Student: The target is 5-carboxymethyl-2-hydroxymuconate Delta-isomerase from Aliiroseovarius: MPHIRIEYTGEADLGMQSLCEALLDALSAHDAIPNPASIKIRALQTAYAVMGSEAQSFAHAQFALLPGRSETVKSELAGLILTTMRAHLPQIANLSVDVEDLSPSYAKDVL

The starting binder is a nanobody: EVQLLESGGGEVQPGGSLRLSCAASGFTFGDVAMSWYRQAPGKQREWVSTIFVGGYTLYAESVKGRFTISRDNAKNTLYLQMSSLRAEDTAVYYCAKHGLLPLPSGARELKIYWGQGTLVTVKP

Predicted structure:
């Protein structure tokens, strides 16, 4: 059940809906994502932020998926997300992606 | 050493077509995502299209339906077929390789390798 949460600095509308749609398209094409219909992506503007550097902006994607993929596959997925983020967010100074396994207690209900 | 050499640029009338090529060397071409970017005079470099290892493609909204990215892994060549060209497509077009470089921490850093560019001019 892949989830992407993007937290970003700056104005509310940096084209984030377009970014989320591009991420859905890119992940849907990857063999490691067998059920693209289960992907959920959201982008959340920060109300308050500070950076330890003089960089003036950041966006971070936290990507969570069911366990069982190798570190090589997770690195490929992180690279795909990072590449897509840079293409859509050229004005944001710092981009980062982290990939994590959903816990064994993950639960869902689909209507 | 990563080398990217673009070709195929030139002058064209509005509505015309061009095909850009990028000859790549110094890396395993089939193992990486490749992109086209462009830079119009006085503007920031902007993303145009990406083709991923699995053959999936993404396009900027401004070029969807008019541009087609493709690759030939046997020839280590990236292509951009441009059609229905408009004056706003005038720019230097850059081939780009997306590398993920391992850091000592074990994390990865995105490094984009650029070609020298090829000029496309669409007459007004």
């Amino acid at each position: 059940m892949p989830h992407i949460r993007i937290e970003y600095t700056g104005e509310a509308d940096l084209g984030m809906q377009s970014l989320c749609e591009a991420l859905l398209d890119a992940l849907s094409a990857h063999d490691a994502i067998p059920n693209p219909a289960s992907i959920k992506i959201r982008a959340l503007q920060t109300a308050y932020a500070v950076m330890g550097s003089e960089a003036q902006s950041f966006a971070h994607a936290q990507f969570a998926l069911l366990p069982g993929r190798s570190e090589t596959v997770k690195s490929e997925l992180a690279g795909l997300i990072l590449t897509t983020m840079r293409a859509h967010l050229p004005q944001i100074a710092n981009l980062s992606v982290d990939v994590e396994d959903l816990s064994p207690s993950y639960a869902k209900d689909v209507l | 050493e990563v080398q990217l050499l673009e070709s195929g640029g030139g002058e064209v009338q509005p509505g015309g077509s061009l095909r850009l090529s990028c000859a790549a060397s110094g890396f395993t071409f089939g193992d990486v995502a490749m992109s086209w970017y462009r830079q119009a005079p006085g503007k920031q470099r902007e993303w145009v299209s990406t083709i991923f290892v699995g053959g999936y493609t993404l396009y900027a909204e401004s070029v969807k339906g008019r541009f087609t990215i493709s690759r030939d892994n046997a020839k280590n060549t990236l292509y951009l077929q441009m059609s229905s060209l408009r004056a706003e497509d005038t720019a230097v077009y850059y081939c780009a390789k997306h590398g993920l470089l391992p850091l000592p921490s074990g994390a990865r850093e995105l490094k984009i390798y650029w070609g020298q560019g090829t000029l496309v001019t669409v007459k007004p």

Where is the site?

Tutor: It is a largely helical, nonpolar surface. One target stretch supplies A22, D25, A26, A29 and the loop residue H30; another runs from S75 to H88. Numbering is sequential along each chain, without an antibody scheme, and all mutations are in the binder. Every structure and binding effect here is inferred by computation rather than observed.

Student: Is it correct that L58F, in CDR2, outperforms the starting design?

Tutor: No, it is predicted to underperform. Neither version has a reliable pose, so contacts cannot explain why. The start remains the incumbent, our best design so far.

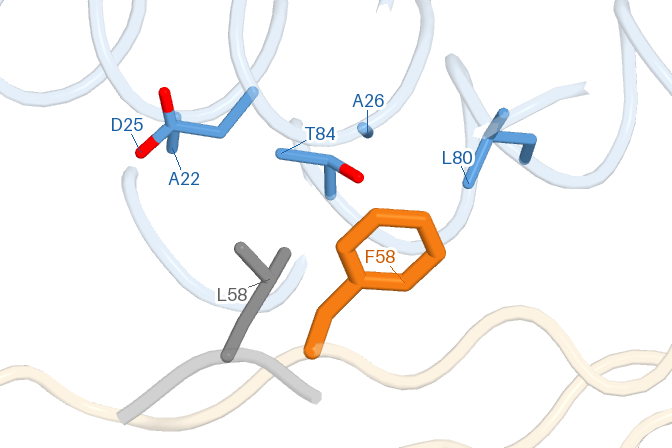
L58F is shown with the old side chain gray, the new one orange, and target residues including A22, A26 and T84 blue. These views use one predicted model apiece and draw its polar contacts as dashes; some don't hold up in repeat predictions, and the text doesn't count them.

Student: Any binding penalty from R108Q, in CDR3?

Tutor: None; it's a predicted bonus. The previously uncertain pose becomes defined, with glutamine hydrogen-bonding to the backbone of target S75. A neutral amide may fit there better than a longer, charged arginine. R108Q is carried forward.

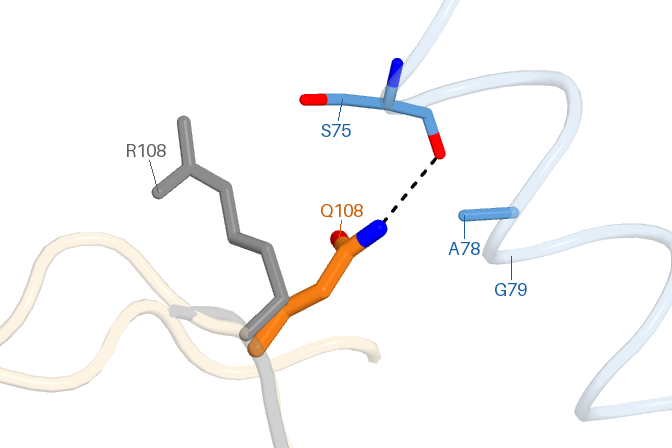
R108Q is shown beside target S75, A78 and G79.

Student: Does the nanobody bind better with L58N?

Tutor: No, worse in the prediction. The incumbent's leucine rests against target A26 and T84, whereas asparagine meets target A22 instead. A polar amide probably covers that patch less well.

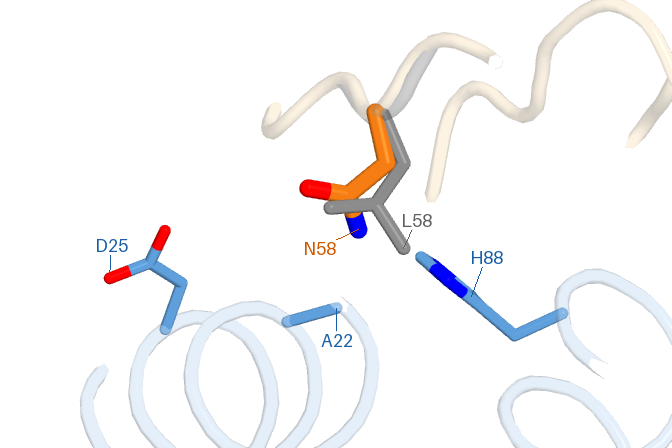
L58N is shown near target A22, D25 and H88, with the old binder laid onto the new pose.

Student: Is I112W, in CDR3, expected to enhance or reduce affinity?

Tutor: It is expected to reduce it sharply. Isoleucine only grazes target R86, yet with tryptophan the binder cannot be placed reliably. That slight contact hardly explains the loss, though the large ring might disturb the loop.

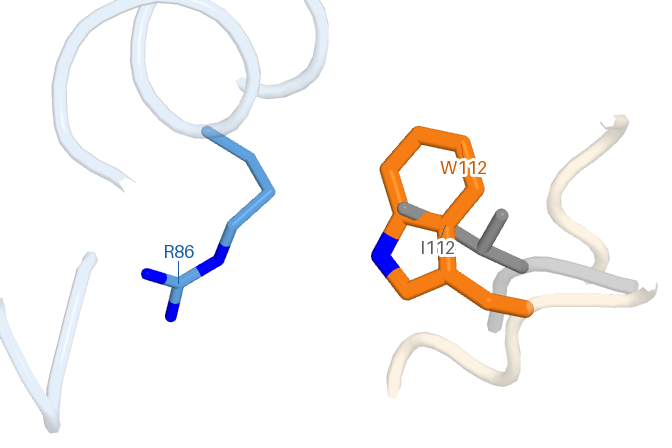
I112W is shown near target R86, with the variant laid onto the earlier pose.

Student: Suppose L58P goes in. What happens to binding?

Tutor: Predicted binding decreases. Leucine's contacts with target A26 and T84 give way to an uncertain pose. Proline lacks leucine's reach and constrains the backbone, and either could matter.

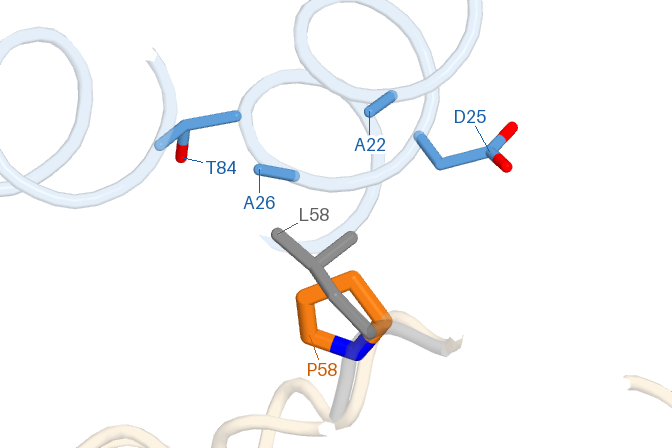
L58P is shown near target A22, A26 and T84, with the variant laid onto the earlier pose.

Student: Is it fair to say that L110N, in CDR3, beats the incumbent?

Tutor: No, it is predicted to fall far behind. Leucine lies against target L82 and R86, while the asparagine candidate has no dependable placement. The target's leucine and the hydrocarbon stem of its arginine likely favor a nonpolar partner.

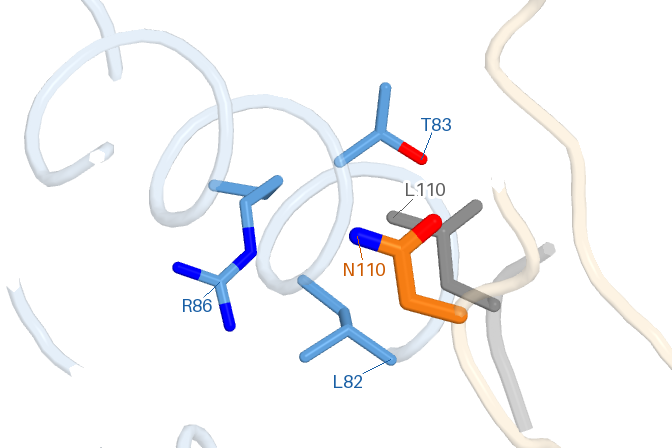
L110N is shown beside target L82, T83 and R86.

Student: Any penalty from F52V, in CDR2?

Tutor: Yes, a computed penalty. The phenyl ring covers target L80 and T83, and with valine the pose becomes doubtful. Valine is also hydrophobic, but probably too short to span them.

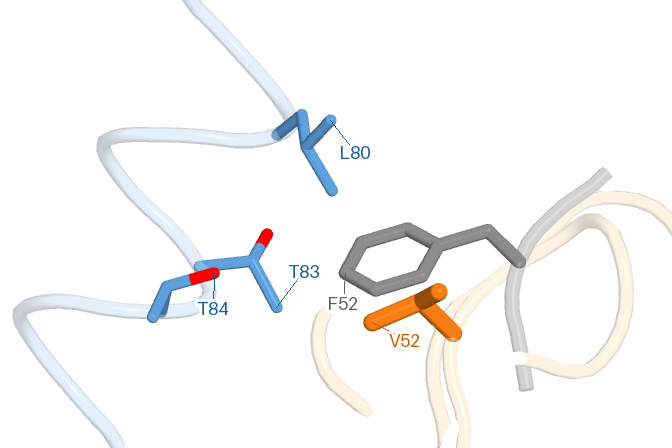
F52V is shown beside target L80, T83 and T84.

Student: Is binding better with Y56I, also in CDR2?

Tutor: Yes, modelled binding is better. Tyrosine touches target A29; isoleucine keeps that contact and adds target A26 and H30. A compact, branched side chain seems to nestle more closely against the small alanines. The incumbent is now R108Q+Y56I.

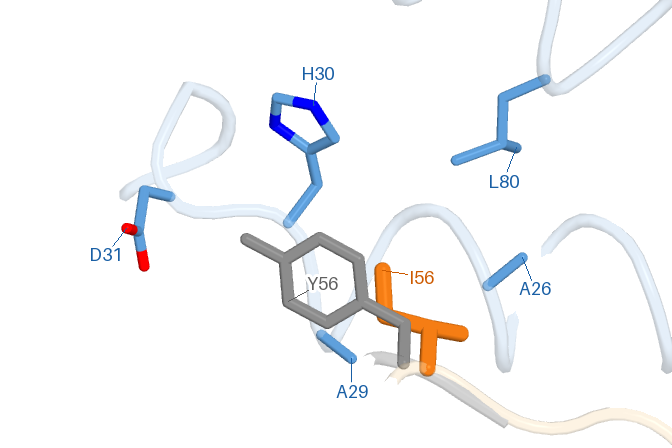
Y56I is shown beside target A26, A29 and H30.

Student: Should L100Y, in CDR3, raise or lower affinity?

Tutor: It is expected to lower it greatly. Leucine sits over target G79, where the missing side chain exposes the helix backbone. With tyrosine no trustworthy pose emerges, perhaps because the longer, rigid side chain hinders a close approach.

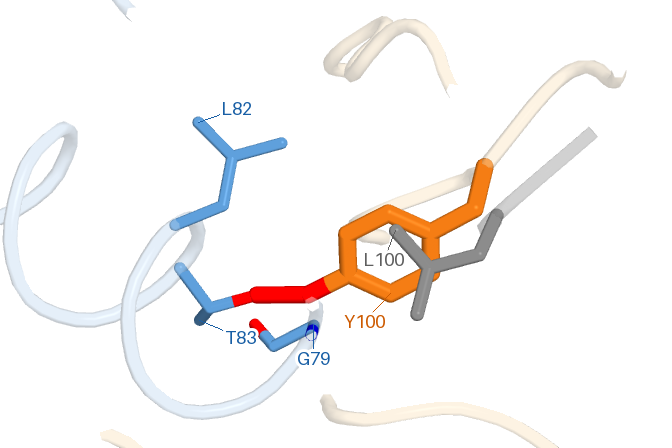
L100Y is shown beside target G79, L82 and T83.

Student: What happens to binding with I56L?

Tutor: It drops steeply in the prediction. Leucine retains target A26 and A29 but misses H30, and binder L58 loses target T84. The side chains are isomers, so branching seems to matter, even for how a neighbor sits.

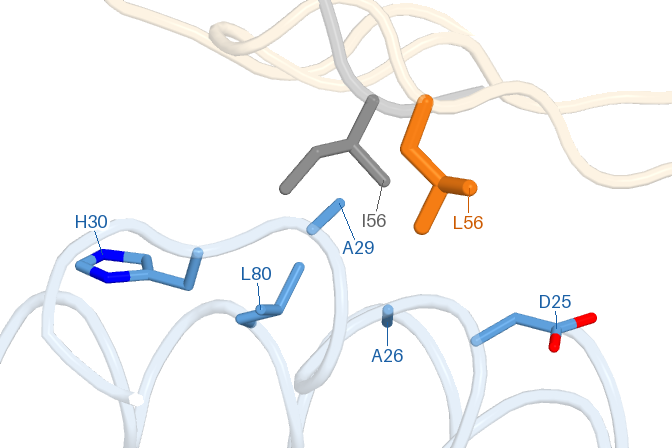
I56L is shown beside target A26, A29 and H30.

Student: Would you say the Q108G candidate outperforms the incumbent?

Tutor: No, its computed binding is far worse. Glycine has no side chain to replace glutamine's hydrogen bond to target S75, and the placement turns uncertain. Extra loop flexibility may add to the cost.

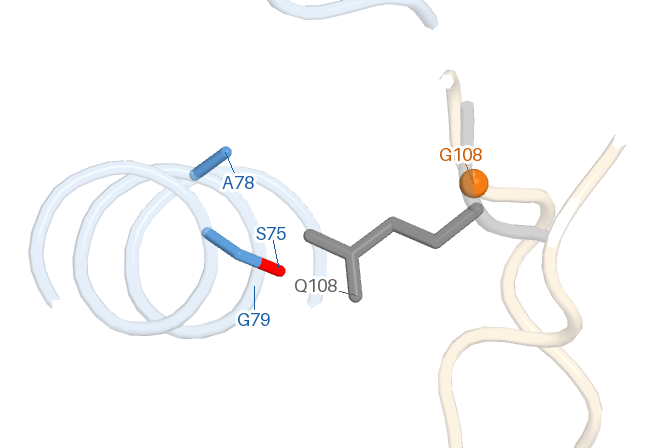
Q108G is shown beside target S75, A78 and G79.

Student: Does F52V carry a penalty now that the binder has I56?

Tutor: Yes, a large predicted one. Valine reaches target L80 but not T83. Binder I56 also loses target A26, and binder L58 loses target T84, suggesting that the ring helps seat the rest of CDR2.

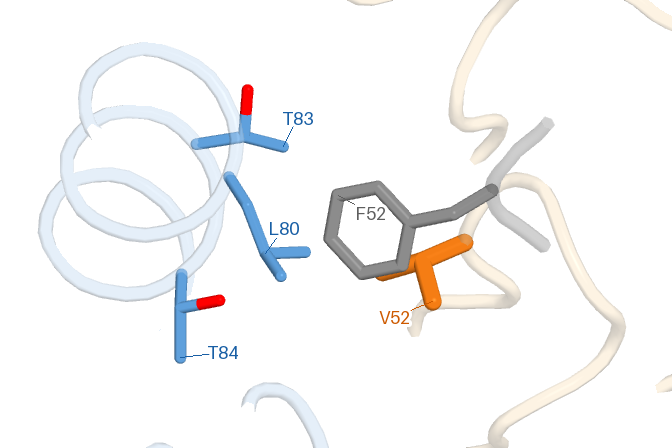
F52V is shown with target L80, T83 and T84.

Student: Does the nanobody bind better with I56R?

Tutor: No, it is modelled as much worse. Isoleucine's fit against target A26, A29 and H30 is replaced by an unreliable pose. A long, charged side chain probably suits this compact, mostly nonpolar spot poorly.

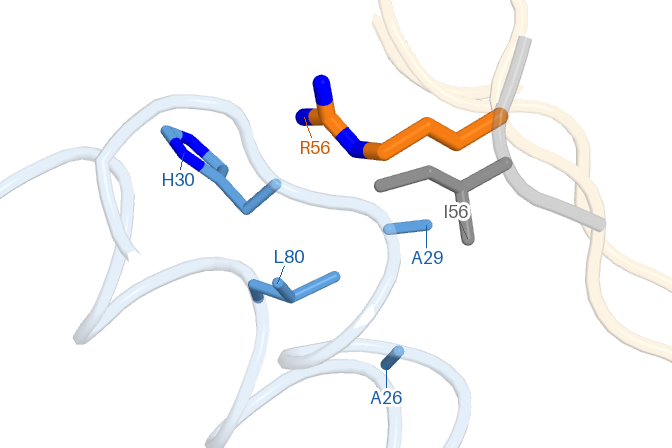
I56R is shown beside target A26, A29, H30 and L80.

Student: Is H98N, in CDR3, expected to be enhancing or reducing?

Tutor: It is expected to be enhancing. Histidine and asparagine both lean on target T83, so the contacts do not explain the gain, although the smaller residue may fit more easily. The incumbent becomes R108Q+Y56I+H98N.

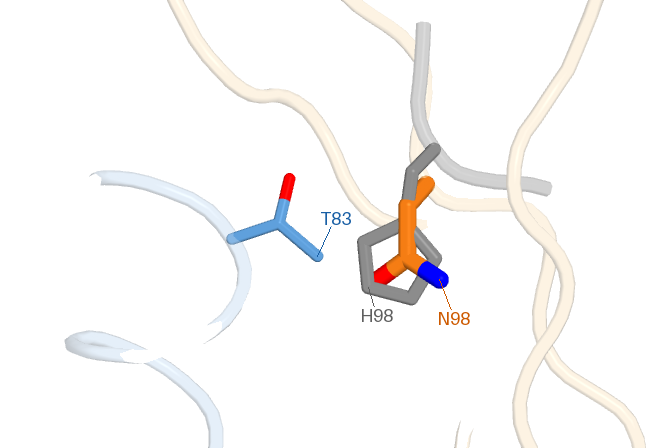
H98N is shown beside target T83.

Student: If F52W is introduced, what happens?

Tutor: Predicted binding decreases. Tryptophan keeps phenylalanine's contacts with target L80 and T83 and extends to G79, so touching more is no guarantee of improvement. Taken with valine, this suggests that phenylalanine is near the preferred size.

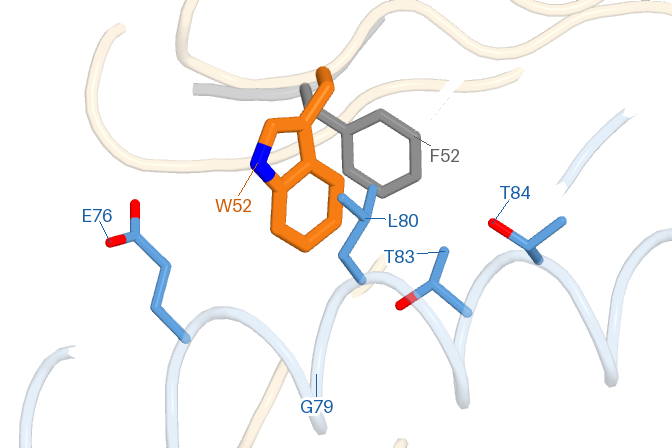
F52W is shown beside target G79, L80 and T83.

Student: Is it correct that L100Y outperforms the incumbent once the binder has N98?

Tutor: No, it is predicted to underperform by a wide margin. Tyrosine stays against target G79 and hydrogen-bonds to its backbone and to target T83, but binder N98 loses its own contact with T83. The new bonds apparently cannot repay the cost of accommodating the ring.

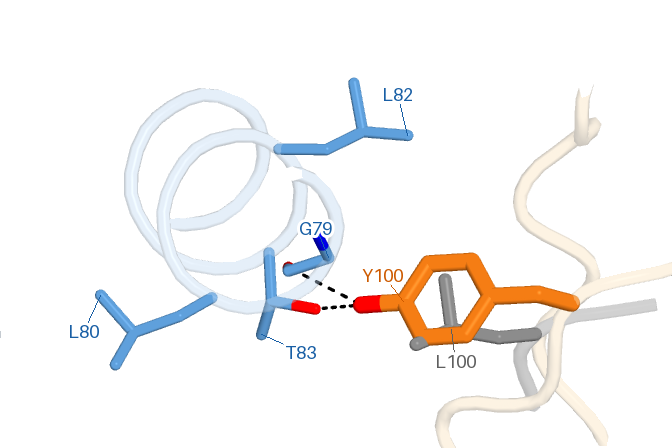
L100Y is shown with target G79, L80, L82 and T83.

Student: Any binding penalty from V53K, in CDR2?

Tutor: None; the prediction is a gain. Valine has no consistent target contact, while lysine just brushes target E76. Their opposite charges may help, though so light a contact leaves that uncertain. V53K joins the incumbent.

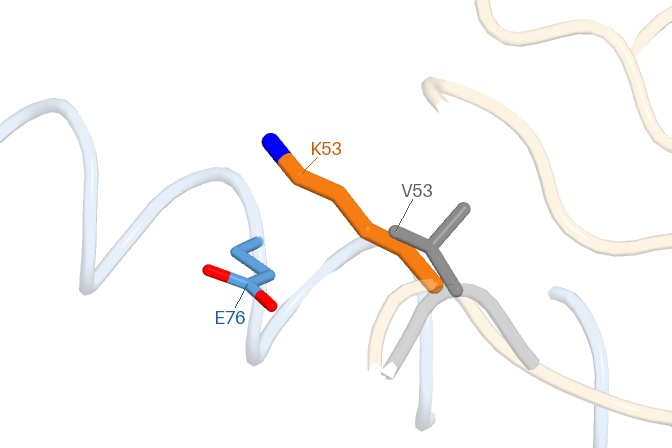
V53K is shown beside target E76.

Student: With K53 in the binder, is binding better with Q108G?

Tutor: No, predicted binding is far worse. The hydrogen bond to target S75 disappears, and glycine makes no lasting contact. Binder K53 gains a salt bridge with target E76, but that apparently fails to compensate.

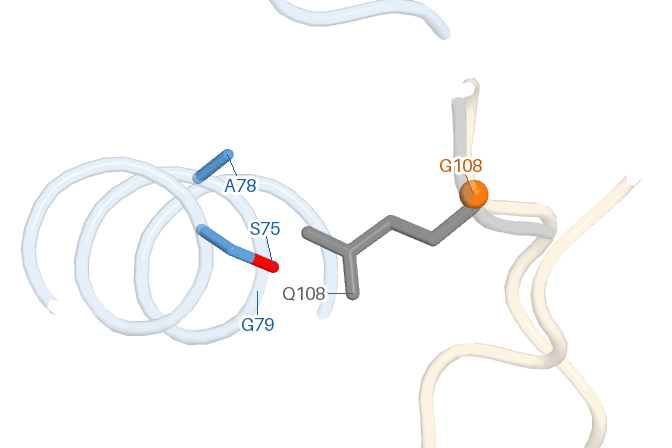
Q108G is shown with target S75, A78 and G79.

Student: Which candidate is best overall?

Tutor: V53K+Y56I+H98N+R108Q, which has a confidently modelled interface and is predicted to bind far better than the start. Its sequence is: EVQLLESGGGEVQPGGSLRLSCAASGFTFGDVAMSWYRQAPGKQREWVSTIFKGGITLYAESVKGRFTISRDNAKNTLYLQMSSLRAEDTAVYYCAKNGLLPLPSGAQELKIYWGQGTLVTVKP

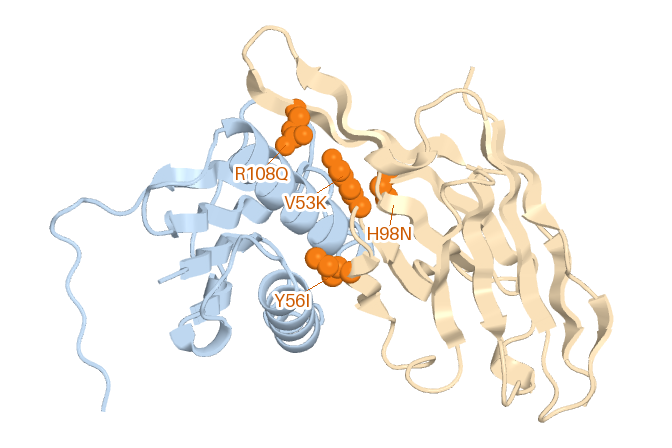
The final complex is shown with the target pale blue, the binder pale orange, and the side chains that differ from the start as orange spheres.

Student: What does this target want from a binder?

Tutor: The predictions favor closely fitted hydrophobic side chains. In CDR2, that means F52 across target L80 and T83, the beta-branched I56 against target A26, A29 and H30, and L58 against target A22, A26 and T84. In CDR3, it means L100 over target G79 and L110 against target L82 and R86. Framework W47 meets target A87 and H88, though no candidate tests it.

Among the binder's polar residues, they favor glutamine at 108 for the backbone of target S75, asparagine over histidine at 98 beside target T83, and lysine over valine at 53 near target E76.

They disfavor large aromatics at binder positions 100 and 112, asparagine at 58 or 110, phenylalanine or proline at 58, leucine or arginine at 56, glycine at 108, and shrinking or enlarging F52. An added hydrogen bond or salt bridge seems a poor trade when it costs the existing fit.